The binder covers a mostly helical surface of a trafficking protein particle complex subunit from Phaeodactylum tricornutum. An exposed phenylalanine lies there among polar and charged side chains, with a short stretch of strand alongside.

The target sequence is MSQAQSALLLVIVGRNEPLYEANLLASANNSTAAQLQQSETMTRQNYFVTHSALDLVEKAAFTTHSMYLRVVDKVNQQQVSAFLTAGHTKFMLLHGGHRHRHNEDTIRGFFQDLYELYVKVPLNPLRPYDSPIRSDNFNRRVRALANRYFA

The starting design, an 81-residue minibinder, is GMSLEEFAEEFIKKLREGMKEVSEEYRERMKAIENLVEVLLSLYRRGTLRSERLRKAAMDELKYQYKEFKKLYKEALEALQ

Structure prediction before any mutation:
Amino acid sequence: MSQAQSALLLVIVGRNEPLYEANLLASANNSTAAQLQQSETMTRQNYFVTHSALDLVEKAAFTTHSMYLRVVDKVNQQQVSAFLTAGHTKFMLLHGGHRHRHNEDTIRGFFQDLYELYVKVPLNPLRPYDSPIRSDNFNRRVRALANRYFA
Amino acid sequence: GMSLEEFAEEFIKKLREGMKEVSEEYRERMKAIENLVEVLLSLYRRGTLRSERLRKAAMDELKYQYKEFKKLYKEALEALQ
């Protein structure tokens, strides 16, 4: 059974708190108990891999002036790519698995377009660096963007 | 109590021993658990579980998966009878 993409997870983290999280991978076929269990354990695995990479984002930021930090961590056959805004908001994308690692140009383009969406989100002026993003419109646009770049 | 590293190492040993004793269906399910445990152990050894919250979440995940493994293993052995 083909699993063309086993991980595609976006996490946006502010200075102190997570702001947004989206599993962007199309639903797997979970018709067997083994397939269901594999999907559930993979979801848990992806959470830990992505969130553990935050310290590595800080290290990568010291090595470049670019907002796009490239791949900051590799775990098994998965990669975490990162983008750091001027306001220290971090976009982190977990991607990979068996089938396709996306090339740097694709990921850079995705992050650049994501940044354009992000800067348009109305933020709570009382918490400009740690305002969770709860907009359904933003969520729809992020998922459409991911489909254009990674489908 | 055991450290995350000690727990994960022992858990992996039990998973690998159990997989040799059960049918392919149950082996695949145990392998899924093993992959998660191996990732958590790797993250721990690399020092990337730095926040206290993340370390606690990882340990809670190991304990949850161990309970699920014990249920799965018992079911798998009963299926061989």

All structures and outcomes here are computed predictions, and none comes from an experiment.

At the start, the binder's second helix runs along the target from Ala33 to Ser52, while its third helix meets the same surface around the target's Phe48. Each variant is made from the best design so far, the parent, and compared with it.

For the L40S and L72H variant, the interface is predicted to bind far worse. In the parent, Leu40 on the second helix rests against the target's Phe48, whereas Leu72 on the third only grazes the target's Gln37. The variant has no reliable pose, but stripping hydrophobic cover from the ring seems the likelier cause.

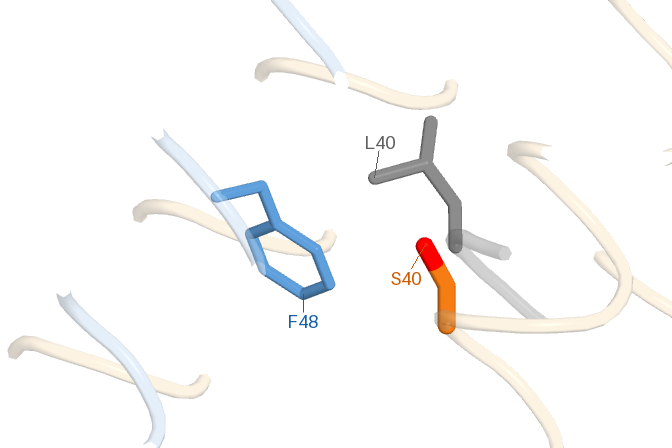
L40S beside the target's Phe48, with the old side chain gray, the new one orange and target residues blue. In every panel, a dashed line is a polar contact in that particular model; a bond that most other predictions lack is treated as absent in the text.

Next come R29M and L36Q, and predicted binding worsens greatly. The parent's Arg29 hydrogen-bonds to the target's Gln37, and its Leu36 lies across the target's Thr41, Arg44 and Gln45. Those polar residues also offer carbon surfaces, which glutamine may suit poorly, though the complex is too uncertain to show it.

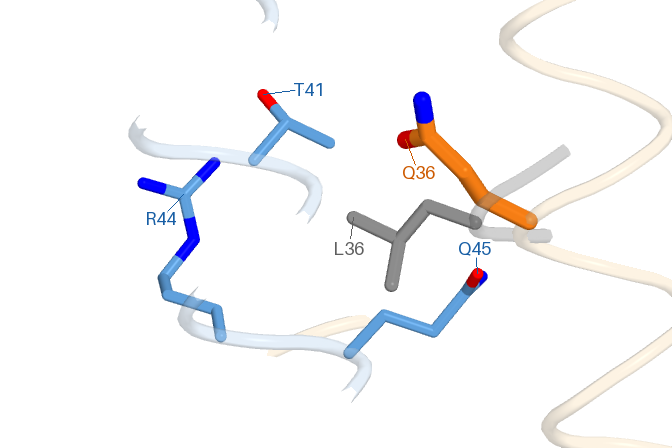
L36Q with the target's Thr41, Arg44 and Gln45.

With L40F and L43R, the binder likely falls far below the parent. Both leucines touch the target's Phe48, and Leu43 also reaches its Ser52. No convincing pose emerges for the variant; a bulkier ring could crowd this patch, and an arginine would be costly to bury.

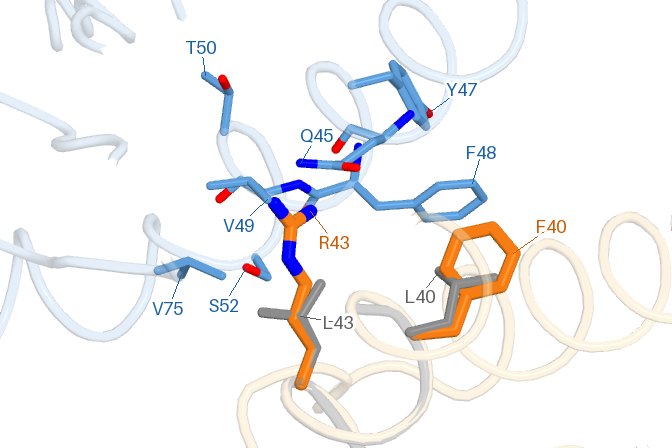
L40F and L43R laid onto the parent's pose, near the target's Phe48, Val49 and Ser52.

The predicted affinity of the L43N, R46I and A57V variant is far lower than the parent's. The binder's Leu43 and Ala57 originally flank the target's Phe48, and its Arg46 forms a salt bridge to Asp73 on the target's strand. Isoleucine cannot keep that bridge, but without a dependable pose the blame stays shared.

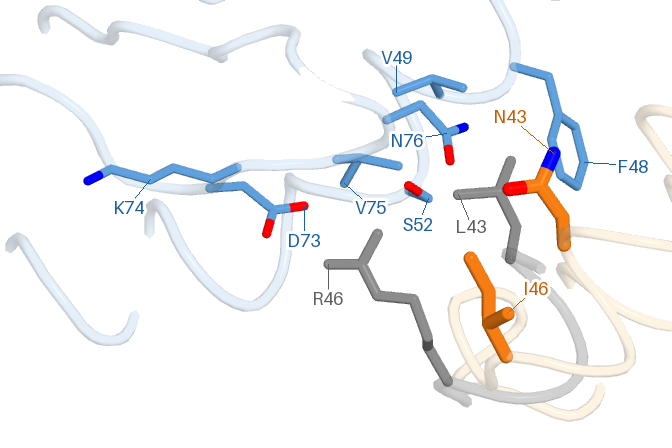
L43N and R46I near the target's Phe48, Ser52 and Asp73.

For L36D with L43D, the computed effect on binding is strongly unfavorable. The binder can no longer be placed with confidence. Two leucines that cover the target helix between Thr41 and Ser52 become short carboxylates, which probably lose the packing and resist leaving water.

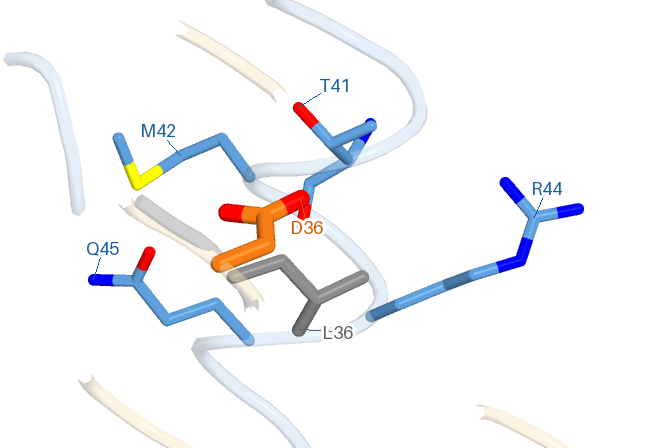
L36D laid onto the parent's pose, by the target's Thr41, Arg44 and Gln45.

For the R29G, R46Q and T48F variant, the modelled interface binds far worse. In the parent, the arginines engage the target's Gln37 and Asp73, and the loop residue Thr48 meets the target's Ser52 and Leu56. The pose becomes uncertain, perhaps because both ends of the interface are disturbed together.

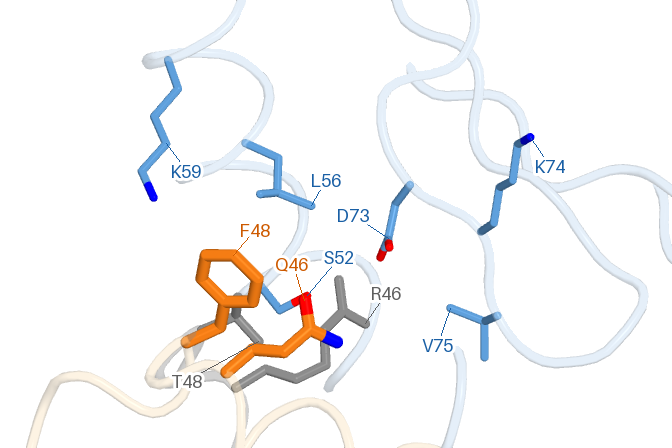
T48F and R46Q near the target's Ser52, Leu56 and Asp73.

The mutations are now R29A and A58G, and predicted binding worsens. The binder's Ala29 keeps the target's Ala34 but loses Ala33 and Gln37, while Gly58 scarcely reaches the target's Phe48. The salt bridge from the binder's Arg50 to the target's Asp55 also goes. Glycine may hurt by removing a methyl from the ring and loosening the helix, though it is not tested alone.

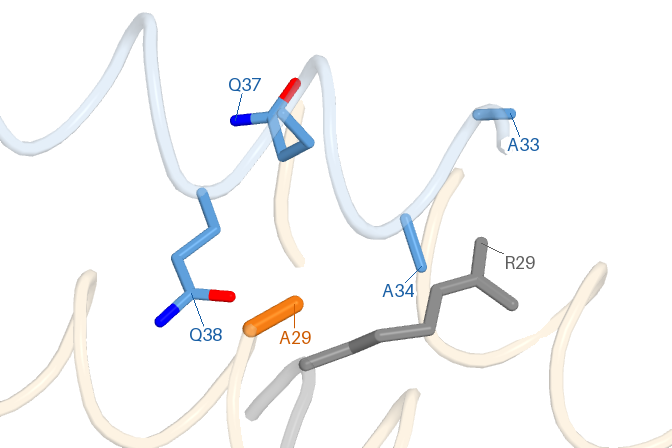
R29A with the target's Ala33, Ala34 and Gln37.

With L43Y, R50H and L54D, the binder is expected to sit far below the parent. Its Tyr43 retains leucine's partners and adds the target's Val75, but His50 makes only a hydrogen bond to the target's Asp55, replacing a salt bridge. The binder's Asp54 gives up packing against the target's Phe48, His51 and Ser52, and may also repel Asp55.

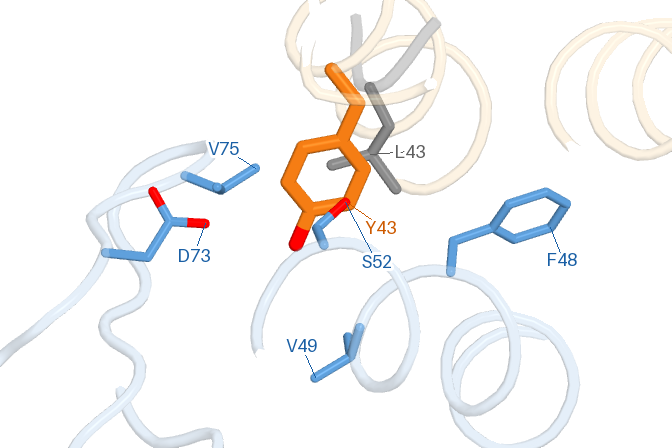
L43Y among the target's Phe48, Ser52 and Val75.

The predicted affinity of the L54S and A58I variant is higher than the parent's. The binder's Ser54 trades leucine's packing for a hydrogen bond to the target's Asp55. A turn along the third helix, Ile58 offers the target's Phe48 more hydrocarbon than alanine does, plausibly making up for the leucine, and the binder's Tyr64 settles against the target's Arg44. Both mutations pass into the new parent, and they share the credit.

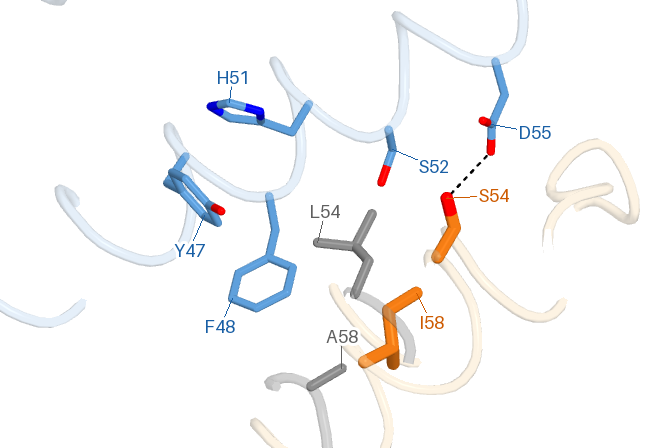
L54S and A58I near the target's Phe48, His51 and Asp55.

For L36A with L49V, the prediction is strongly unfavorable. The binder's Ala36 hardly reaches the target's Thr41 and Gln45 and loses Arg44, while Val49 in the binder's loop loses the target's Ser52. Alanine is probably too small to fill leucine's place.

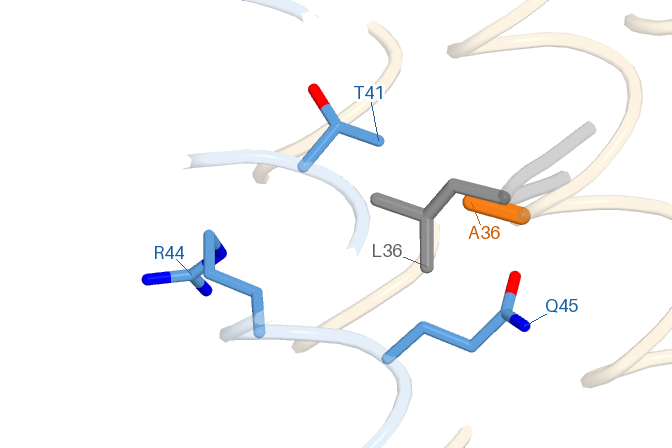
L36A opposite the target's Thr41, Arg44 and Gln45.

For the R29M, V39I and S54Q variant, the interface is predicted to bind about as well as before. The binder's Met29 keeps the target's Ala34 and Gln37, and Ile39 adds the target's Asn76 to Gln45. The binder's Gln54 hydrogen-bonds to the backbone of the target's His51 instead of to Asp55. These look like even trades, and the parent stays.

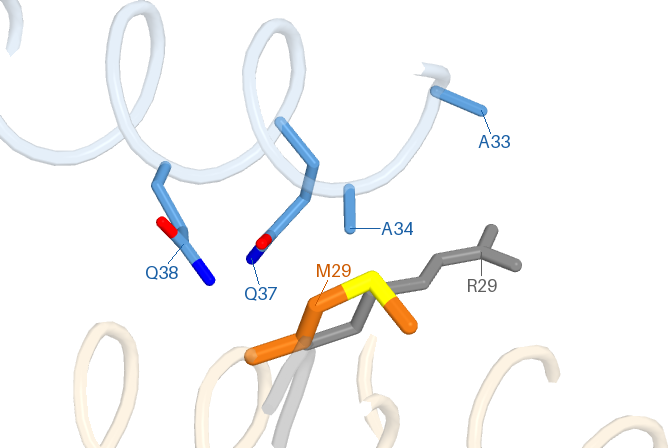
R29M beside the target's Ala34 and Gln37.

Turning to R29N, A32V and L72M, modelled binding worsens sharply. The binder's Asn29 swaps arginine's contacts for a hydrogen bond to the target's Gln38, Val32 moves from the target's Gln37 to Gln38 and Thr41, and Met72 remains marginal. The binder's Leu36 also loses the target's Arg44, so the second helix may be seated less well.

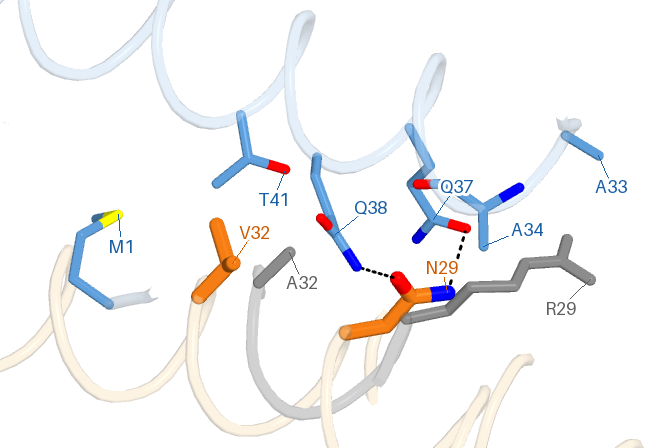
R29N and A32V near the target's Gln37, Gln38 and Thr41.

With R29A, L36F and E68K, the binder likely rises above the parent. Its Phe36 keeps all of leucine's partners and extends to the target's Phe48. Its Lys68, where glutamate has no lasting contact, forms a salt bridge to the target's Glu40 and a hydrogen bond to Thr41. The binder's Ala29 leaves arginine's partners for the target's Gln38, while its Glu25 and Tyr26 close onto the target's Ala34. The ring and the charge pair could both contribute, and all three mutations are carried forward.

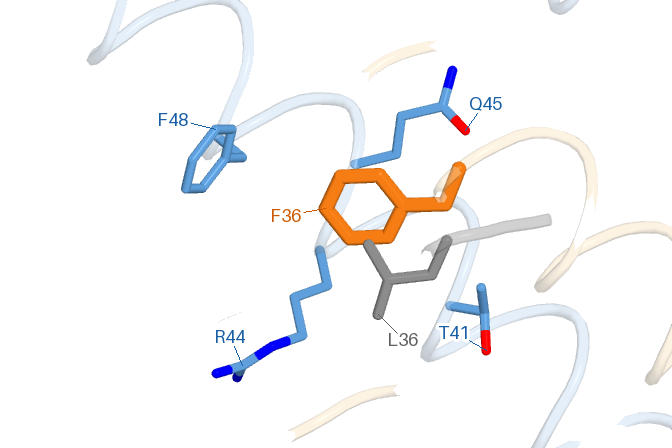
L36F with the target's Thr41, Arg44, Gln45 and Phe48.

The computed affinity of the A29Q, S51G and E61D variant is far lower than the parent's. The binder's Asp61 still engages the target's Arg44 and Phe48, and position 51 stays out of contact. Its Gln29 gains the target's Ala34 as its Tyr26 loses that partner, but the contacts do not explain so large a drop.

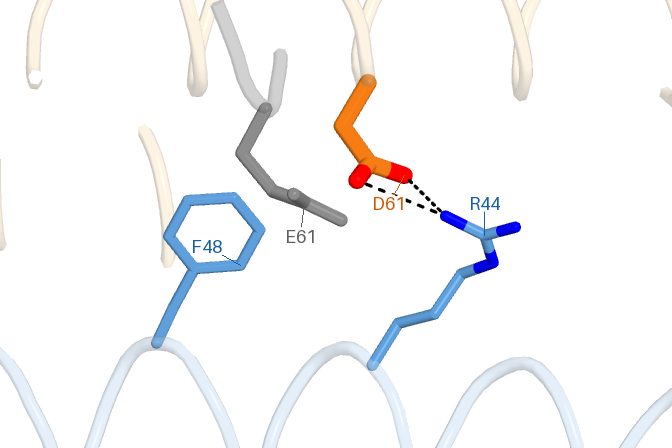
E61D beside the target's Arg44 and Phe48.

For A29S, F36Y and E61K together, the predicted effect is strongly unfavorable, and no trustworthy pose remains. The parent's Glu61 pairs with the target's Arg44, which lysine would probably repel. Tyrosine may also push a hydroxyl into the snug site that the parent's Phe36 occupies.

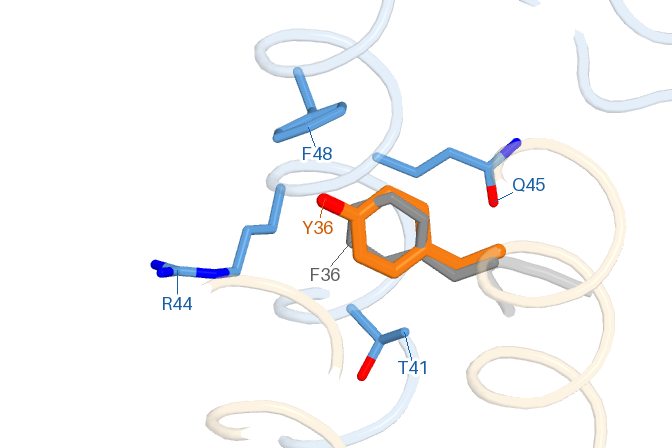
F36Y laid onto the parent's pose, by the target's Thr41, Arg44, Gln45 and Phe48.

For the E28Q and K71R variant, the modelled interface binds much the same. Binder position 28 only brushes the target's Gln38 with either side chain, and position 71 makes no persistent contact. The parent is kept.

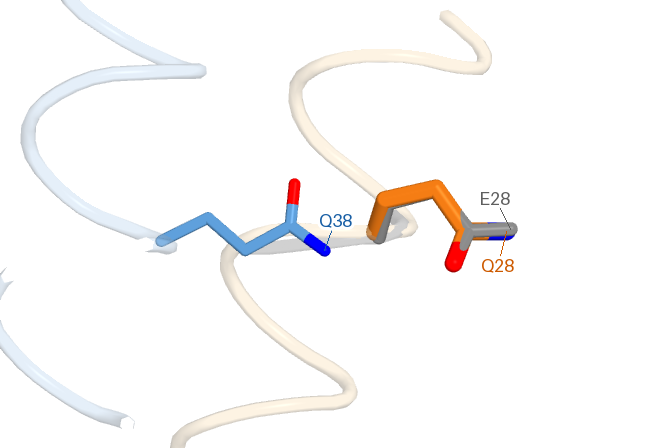
E28Q near the target's Gln38.

In the case of F36T and Q65F, predicted binding worsens greatly. Of phenylalanine's partners, the binder's Thr36 holds only the target's Gln45, now with hydrogen bonds. Its Phe65 leans on the target's Thr41 and Arg44, which glutamine merely skims, but this apparently cannot replace the ring at 36.

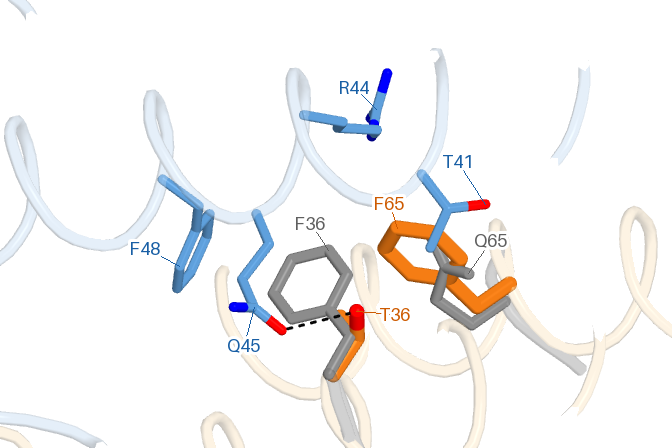
F36T and Q65F with the target's Thr41, Arg44, Gln45 and Phe48.

With A29V, F36W and Y64K, the binder likely ends up far below the parent. Its Trp36 leaves the target's Thr41 and Arg44 and lies on Gln45, Phe48 and Val49. The pose shifts, and binder positions 29 and 64 lose the target's Gln38 and Arg44. Tryptophan may simply be too large here.

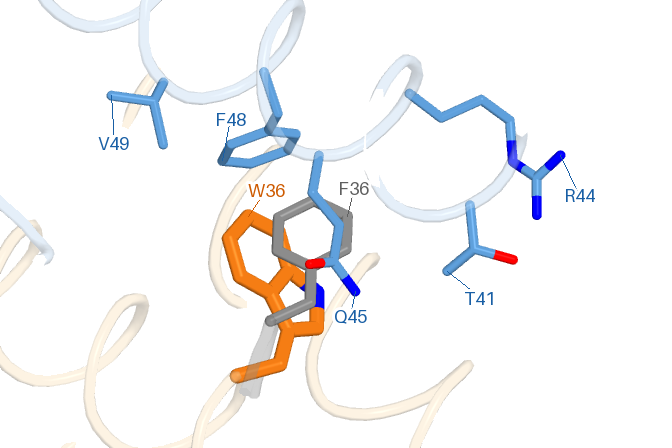
F36W among the target's Arg44, Gln45, Phe48 and Val49.

The expected affinity of the E25W and Q65E variant is lower than the parent's. The binder's Trp25 loses glutamate's hydrogen bond to the target's Thr32 and most of its packing on Thr32 and Ala34. Its Glu65 gains a salt bridge to the target's Arg44, but its Lys68 now approaches that same positive charge, which may offset the gain.

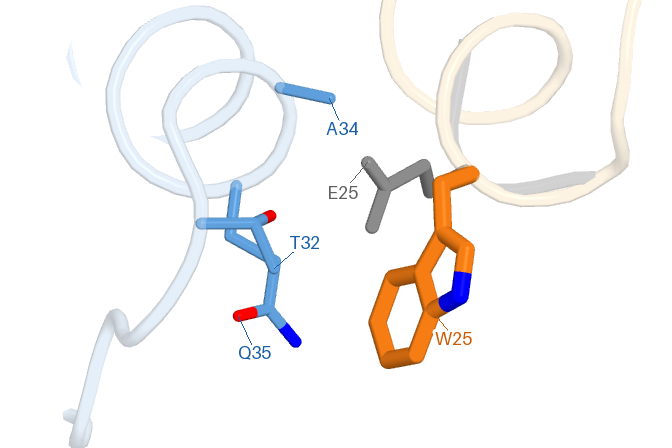
E25W near the target's Thr32 and Ala34.

The best design overall carries R29A, L36F, L54S, A58I and E68K. It is predicted to bind far better than the start, with a confidently modelled interface.

Its sequence is GMSLEEFAEEFIKKLREGMKEVSEEYREAMKAIENFVEVLLSLYRRGTLRSERSRKAIMDELKYQYKKFKKLYKEALEALQ

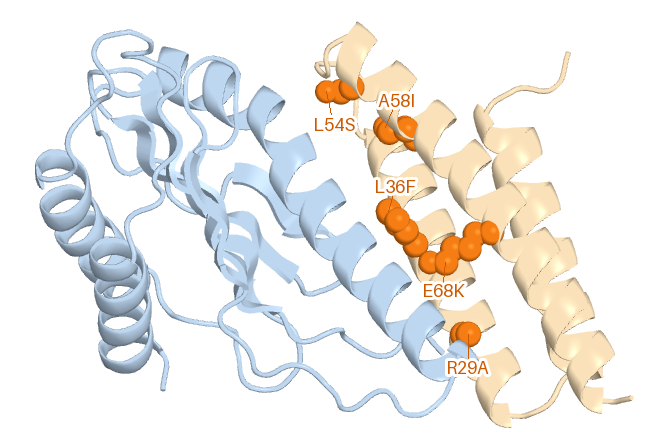
The final complex, with the target pale blue, the binder pale orange and the side chains that differ from the start as orange spheres.

The predictions favor a hydrophobic collar around the target's Phe48, built from the binder's Phe36, Leu40, Leu43, Ala57 and Ile58. Position 36 appears to want leucine or phenylalanine: variants with small or polar residues, tyrosine or tryptophan there all fare much worse. Since mutations always come in groups, each such preference is an inference.

Around that core, the predictions favor complementary polar partners: the binder's Glu61, Lys68 and Arg46 against the target's Arg44, Glu40 and Asp73, and hydrogen bonds from its Ser54 and Glu25 to the target's Asp55 and Thr32. What suits binder position 29 seems to depend on the accompanying mutations. The things to avoid are polar or charged replacements for the leucines at 40 and 43, glycine at 58, and like charges facing the target's Arg44 or Asp55.